Designing an antibody against a DUF4440 domain-containing protein

Our site centres on a methionine, held out from a helix of a DUF4440 domain-containing protein from Cytophagales. The binder is an antibody Fv. Every structure and outcome here is computed, with no binding measurement behind it.

Here is the target: MPTTATSIRDEIRRANDTFEASFARGDSAAIARLYTDGGVVLPTGMEPIQGTAGIQAFWQGAMEMGIKQVKLKTREVEELEDTAIELGNYTLFAGNGQQIDQGKYMVVWKEQGGHWKLHQDIWNTNIPAAS

And here is the starting antibody: VH: QVQLQQPGAELVKPGASVKLSCKASGYTSTWPWMNWVKQRPGQGLEWIGNVFALSGYTNYNEKFKNKATLTVDTSSSTAYMQLSSLTSDDSAFYYCVRKDLLHSFYWGQGTLVTVSA VL: EIVMTQAAPSVPVTPGESVSISCRSSKSLLDGNGYASLNWFLQRPGQSPQLLIYRASDRASGVPDRFSGSGSETAFTLRTSRVEAEDVGVYYCMQNLQLPYTFGSGTKLELK

In silico complex, binder last:
């Protein structure tokens, strides 16, 4: 039975599960639909990328460059009325399941059309620069 | 403007090793894979492997697994390929190649390695 | 490993002609979104390869519109209309769907 409401943490987990599954099957369009219409990703070395078409092209590019799987682990969620802030850790895998990166992210979530969606998405690696 | 700088030529003796450099400038990449490609004079192109500049993680073509070692130095934005136990079959152009997220490929000018007694 | 085959080692051409260059893969190059992971490069004499076409049919930035690509899962064609002197060189197809990335053997476009 549904309770009073699905918690924001549960909705974030479901969206992250969908993100992970969509990435694993190479479906950049499905990933882009997890963002709000005005959503933005903030990748290292690029200007911000805003909007569904740009976000789809960005994640498509990642897949084409050999990133085949992502794992997302939520650490904290802070709910602020119509906004939620997620802190978490990510792990990236190449083909064969080999880990190639590990880091942390912050996502600002907004409700759109009755669903919580990624609105602002920033991340960076935990791997120290080589010397 | 993305630039990959490679030395023009290396003359080396059989049995020795050589370490080829590829210095990247003009960009920072979200997923910085550096690829290496071999081309024997007048012949086709072979992918050797790549290295992920953040972690140093490498993938190798099995053909080159015991010949090439790929590394990076992020502080100087330089990727390296060491070729070991050189023979005349290793005489070739060696290119570094980076693909960006906008479907562009950036090729260095290539280093001609000549293995000669 | 995916084998890329370019059956013609060379194609002689007269300036102004249209020419097609074929490439076949031993496996489907379609990714999860239905895009073919097939690239075409031109290597002019004394130069590094230059990207012409990506995803089988999309023209790279700055590439003249006389170049076009087509193809499906395993069969691909690069076409250039109104061949110019600057189009002379060796054309390579390359797949980047899976490791190891592999190139075709090349097709040399030569002026008659």
């Amino acid at each position: 039975m549904p309770t009073t409401a699905t918690s924001i943490r549960d909705e974030i987990r479901r969206a992250n599960d969908t993100f992970e599954a969509s990435f694993a099957r190479g479906d950049s369009a499905a990933i882009a639909r997890l963002y709000t219409d005005g959503g933005v990703v903030l990748p290292t070395g690029m200007e911000p990328i805003q909007g569904t078409a740009g976000i789809q092209a960005f994640w498509q590019g990642a897949m084409e460059m050999g990133i085949k799987q992502v794992k997302l682990k939520t650490r904290e969620v802070e709910e602020l009325e119509d906004t939620a802030i997620e802190l978490g850790n990510y792990t990236l895998f190449a083909g064969n399941g080999q880990q190639i990166d590990q880091g942390k992210y912050m996502v600002v979530w907004k409700e759109q059309g009755g669903h919580w969606k990624l609105h602002q998405d920033i991340w960076n690696t935990n791997i120290p620069a080589a010397s | 403007q993305v630039q990959l700088q490679q030395p023009g030529a290396e003359l080396v003796k059989p049995g020795a090793s050589v370490k080829l450099s590829c210095k990247a400038s003009g960009y920072t990449s979200t997923w910085p894979w550096m690829n290496w490609v071999k081309q024997r004079p007048g012949q086709g192109l072979e992918w050797i492997g790549n290295v992920f500049a953040l972690s140093g993680y490498t993938n190798y073509n099995e053909k080159f697994k015991n010949k090439a070692t790929l590394t990076v130095d992020t502080s100087s934005s330089t990727a390296y390929m060491q070729l070991s136990s050189l023979t005349s079959d290793d005489s070739a152009f060696y290119y570094c190649v980076r693909k960006d997220l906008l479907h562009s490929f950036y090729w260095g000018q290539g280093t001609l390695v000549t293995v000669s007694a | 490993e995916i084998v890329m085959t370019q059956a013609a080692p060379s194609v002689p051409v007269t300036p102004g002609e249209s020419v097609s260059i074929s490439c076949r893969s031993s496996k489907s190059l379609l990714d999860g979104n239905g895009y073919a992971s097939l690239n075409w490069f031109l290597q002019r004499p004394g130069q590094s390869p230059q990207l012409l076409i990506y995803r089988a049919s999309d023209r790279a930035s700055g590439v003249p519109d006389r170049f076009s690509g087509s193809g499906s899962e395993t069969a691909f064609t690069l076409r250039t209309s109104r061949v110019e002197a600057e189009d002379v060189g060796v054309y390579y197809c390359m797949q980047n769907l899976q490791l190891p990335y592999t190139f075709g053997s090349g097709t040399k476009l030569e002026l008659k």

Numbering runs sequentially along each chain, without an antibody scheme. Our methionine is target M65, met at the outset by heavy-chain W31, W33 and L101. Each step modifies the incumbent, the best design so far, and is judged against it.

We begin with heavy-chain L102→F, predicted to be an affinity-enhancing change. This CDR-H3 leucine has no lasting contact, whereas phenylalanine reaches target M46 and A57, probably covering greasy surface beyond leucine's reach. We keep it.

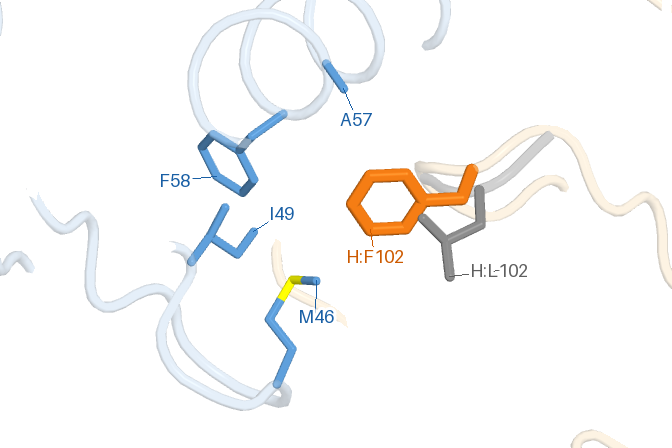
Heavy-chain L102→F, with the old side chain gray, the new one orange, and target M46, I49, A57 and F58 blue. Each close-up shows one of several predicted models, with close polar atoms joined by dashes; only those that persist from model to model count as bonds in the text.

Next, heavy-chain W31→M with W33→V, both in CDR-H1, gives a weaker predicted binder. W31 lies against a hydrophobic patch of target F58, W59, A62, I67 and L92, whose edge methionine merely grazes. Valine still meets target M65 but loses tryptophan's hydrogen bond to its backbone. Either loss could matter, and the incumbent stays.

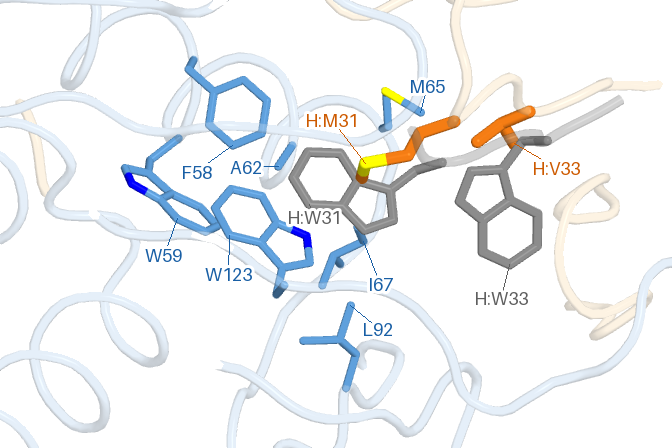
Heavy-chain W31→M and W33→V beside target F58, W59, M65 and I67.

What heavy-chain W31→A does is sharply reduce predicted binding. The complex cannot be modelled reliably, but a methyl group presumably leaves that patch uncovered. We discard it.

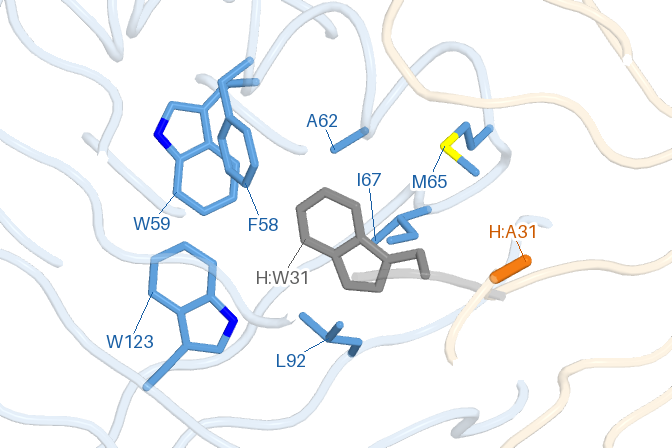
Heavy-chain W31→A, overlaid on the earlier pose, with target F58, W59 and L92.

At the same position, heavy-chain W31→F is computed to enhance affinity. Phenylalanine retains target F58, A62, I67 and L92 and trades W59 for M65. The smaller ring may fit more comfortably while still covering the patch. It joins the incumbent.

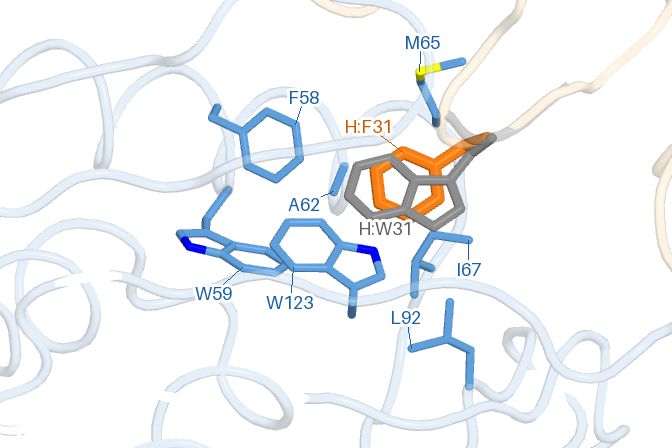
Heavy-chain W31→F among target F58, A62, M65, I67 and L92.

Over in CDR-L1, light-chain G32→S is predicted to be about as effective a binder as the incumbent. Serine adds a hydrogen bond to the backbone of target R25, where glycine has no stable contact, but perhaps it only replaces a bond to water. Glycine stays.

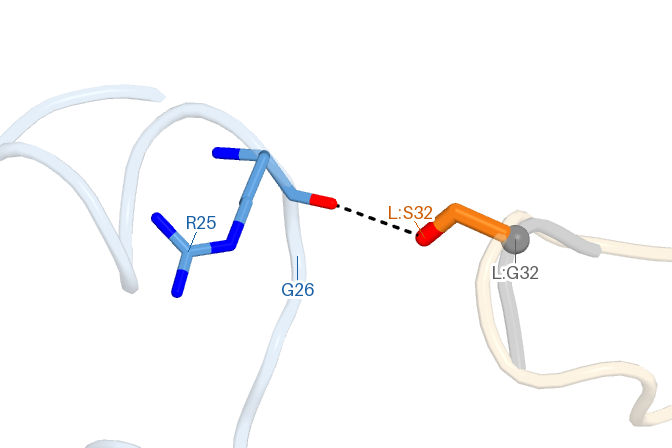
Light-chain G32→S beside target R25 and G26.

Together, heavy-chain F31→Y, Y57→N and L101→H greatly reduce modelled binding. No dependable structure emerges, so consider what is replaced. F31 and L101 both touch target F58, A62 and M65, while Y57, in CDR-H2, rests on target A94, Q98 and I100. Added polarity plausibly suits these largely nonpolar contacts poorly, though we cannot single out a culprit. None is kept.

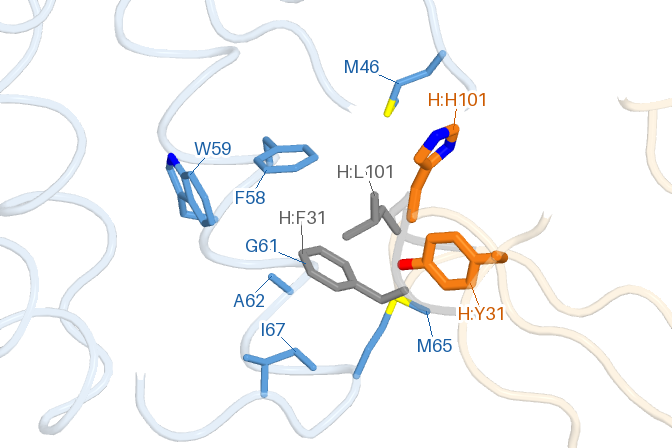
Heavy-chain F31→Y and L101→H, overlaid on the earlier pose, with target M46, F58 and M65.

Now heavy-chain L101→P, an affinity-enhancing change in the prediction. Proline gives up target A62 but holds M46, F58, G61 and M65. Meanwhile heavy-chain F102 reaches target I49, and heavy-chain T30 gains a backbone hydrogen bond with target T44. Proline may steady the loop in a useful shape, and we carry it forward.

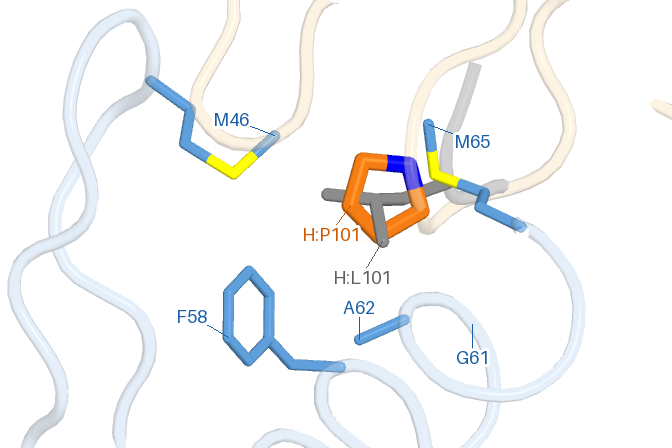
Heavy-chain L101→P against target M46, F58, G61 and M65.

Heavy-chain T30→R is predicted to be a far weaker binder. Threonine nestles against target P43 and F58 and hydrogen-bonds to the T44 backbone. Arginine just leans on T44, and neighbouring heavy-chain F31 loses target F58 and A62. In this version of the loop, the long side chain seems to disturb the fit. We leave it out.

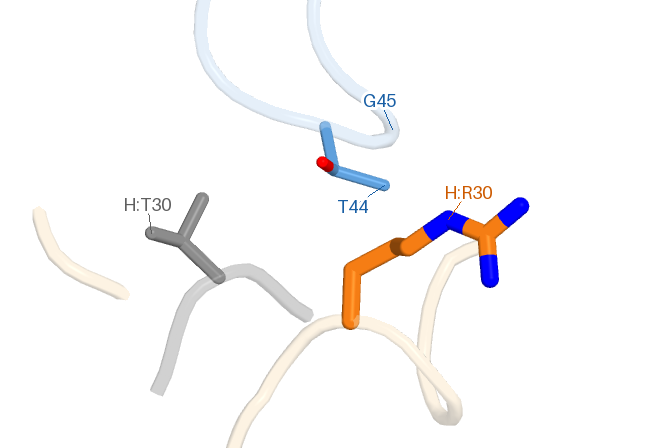
Heavy-chain T30→R near target T44 and G45, with the old binder overlaid on the new pose.

What heavy-chain T30→Y with H103→E does is cut predicted binding steeply, leaving the pose uncertain. Tyrosine may crowd threonine's place by target P43 and T44. H103 hydrogen-bonds to target E64, so glutamate there could bring negative charges together. The incumbent stands.

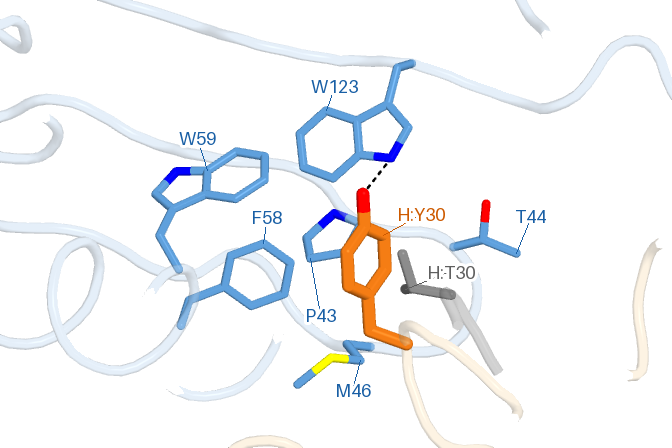
Heavy-chain T30→Y with target P43, T44 and F58.

Pairing heavy-chain K99→L with light-chain D31→R enhances computed affinity. Lysine only brushes target G61 and M65, while leucine settles against M65. Aspartate hydrogen-bonds to target Q60 but sits near negatively charged E64; arginine lies against E64 instead, although near positively charged target K68. Better hydrophobic contact, relief of repulsion, or both may be responsible. Both replacements go forward.

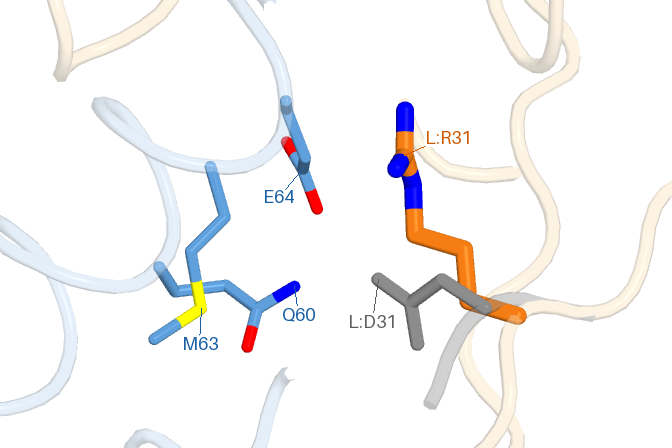
Light-chain D31→R beside target Q60, M63 and E64.

Heavy-chain T30→R with W33→F makes a much weaker predicted binder. The new contacts cannot be trusted, but the replacements remove side chains that hydrogen-bond to the target backbone at T44 and M65, possibly without compensation. We keep the incumbent.

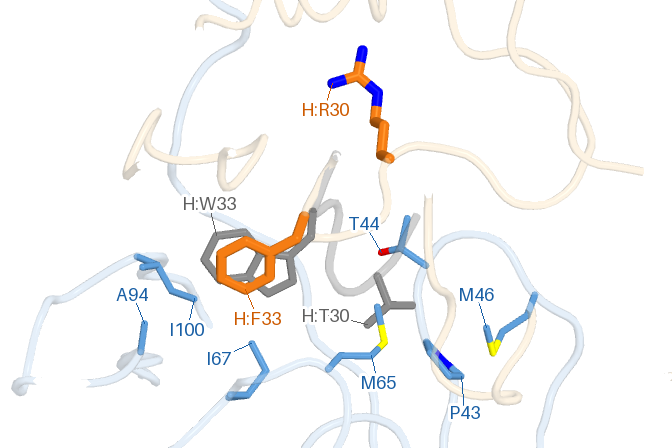
Heavy-chain T30→R and W33→F, overlaid on the earlier pose, with target T44, M65 and A94.

Heavy-chain P32→Y reduces expected binding. Proline makes no persistent contact, and tyrosine only skims target M65. The effect looks indirect: heavy-chain T30 loses target P43 and a hydrogen bond to T44, while heavy-chain S29 picks up T44 and G45, suggesting a rearranged loop. The incumbent is unchanged.

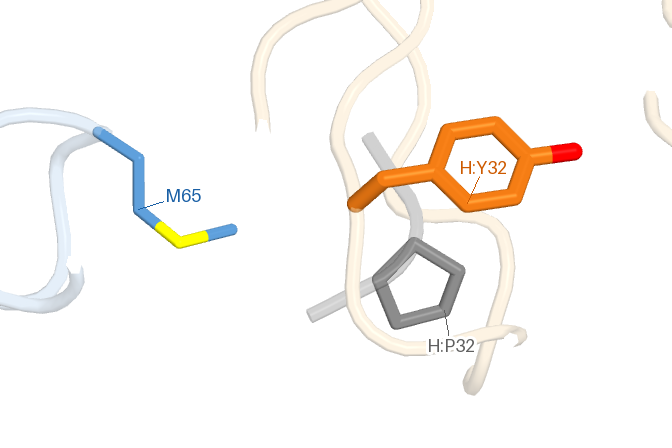
Heavy-chain P32→Y beside target M65.

Heavy-chain F31→E with S55→A is predicted to be a strongly affinity-reducing change, with no reliable placement on the target. Glutamate would put a charge where phenylalanine covers the hydrophobic patch, and alanine cannot make serine's hydrogen bond to the backbone of target I100. Either could hurt, and we take neither.

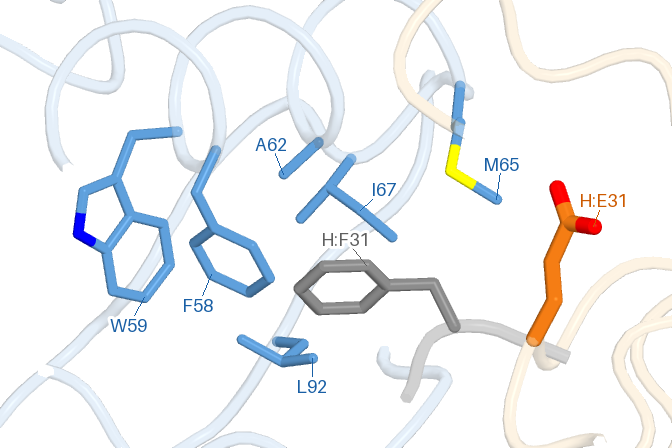
Heavy-chain F31→E, overlaid on the earlier pose, with target F58, M65, I67 and L92.

Heavy-chain L99→Y with light-chain R55→V is modelled as a far weaker binder. Tyrosine meets target M65 as leucine does, but valine, in CDR-L2, abandons arginine's salt bridge to target E64. That loss is a plausible cause, though tyrosine's bulk may contribute. We drop both.

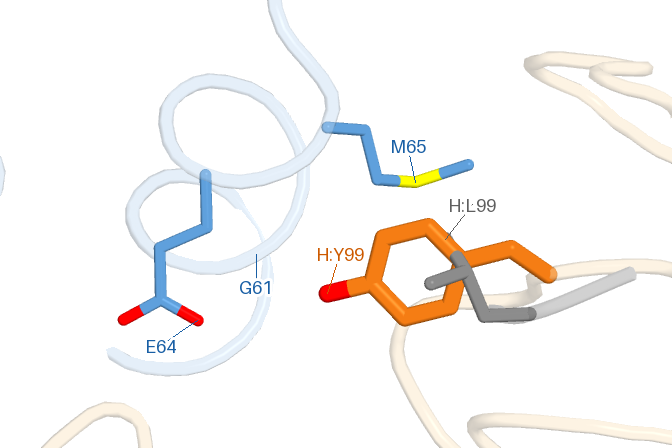
Heavy-chain L99→Y with target G61, E64 and M65.

What heavy-chain T30→R, P32→Y and W33→F do together is boost predicted binding. The pose shifts. Arginine leaves threonine's place at target T44 for A129, while heavy-chain S29 takes up hydrogen bonding to T44. Phenylalanine lacks tryptophan's hydrogen bond but lies across target M65, G66, I67 and I100. Tyrosine again hardly reaches M65.

Notice that the same incumbent fares worse with P32→Y alone, and far worse with the other two as a pair. Replacing proline perhaps lets the loop take a shape that accommodates its new neighbours. All three are adopted.

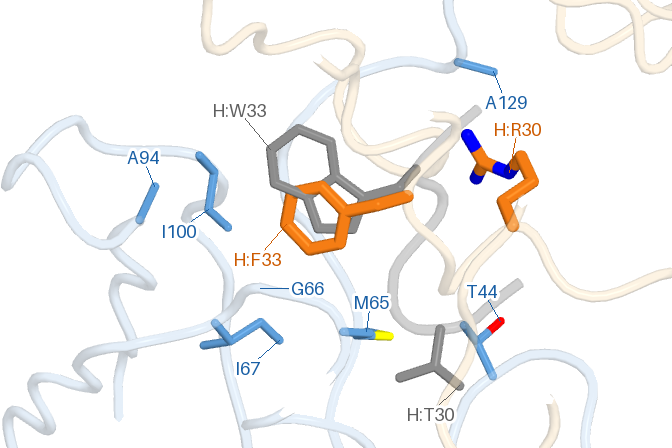
Heavy-chain W33→F and T30→R with target T44, M65, I67, I100 and A129.

Heavy-chain L99→W and D100→L, with light-chain G32→S, strongly reduce computed affinity. Their own contacts explain little: heavy-chain 99 still meets target M65, 100 still grazes it, and light-chain 32 still bonds to the backbone of target R25. Elsewhere, heavy-chain S29 loses target T44 and G45, and heavy-chain F31 loses target M46, so added bulk may displace the antibody. None is retained.

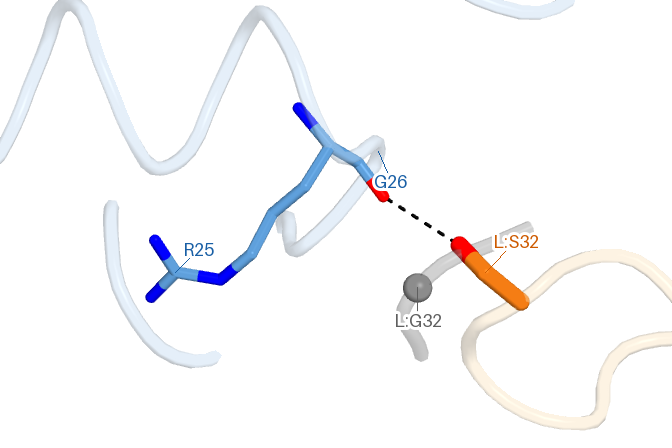
Light-chain G32→S with target R25 and G26.

The best design therefore carries heavy-chain T30→R, W31→F, P32→Y, W33→F, K99→L, L101→P and L102→F, plus light-chain D31→R. It is predicted to bind far better than the start, with a confidently modelled interface.

Here is its sequence: VH: QVQLQQPGAELVKPGASVKLSCKASGYTSRFYFMNWVKQRPGQGLEWIGNVFALSGYTNYNEKFKNKATLTVDTSSSTAYMQLSSLTSDDSAFYYCVRLDPFHSFYWGQGTLVTVSA VL: EIVMTQAAPSVPVTPGESVSISCRSSKSLLRGNGYASLNWFLQRPGQSPQLLIYRASDRASGVPDRFSGSGSETAFTLRTSRVEAEDVGVYYCMQNLQLPYTFGSGTKLELK

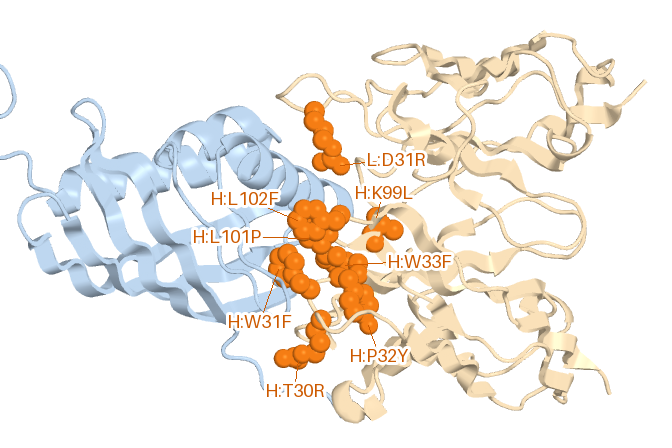
The whole final complex, target pale blue and binder pale orange, with side chains that differ from the start as orange spheres.

So what does this target want? The predictions favor hydrophobic cover for target M46, F58, M65 and I67, supplied by phenylalanines at heavy-chain 31 and 102, proline at 101 and leucine at 99. Around that core, they favor light-chain arginines at 31 and 55 beside target E64, and hydrogen bonds from small heavy-chain residues, here S29 and S55, to the target backbone at T44 and I100.

They disfavor shrinking heavy-chain 31 to alanine. Less certainly, because those replacements come in groups, they disfavor polarity in the core, large aromatics at heavy-chain 99 and acids near target E64. And they favor heavy-chain R30, Y32 and F33 as a set, so treat that loop as a unit and avoid judging it by its separate parts.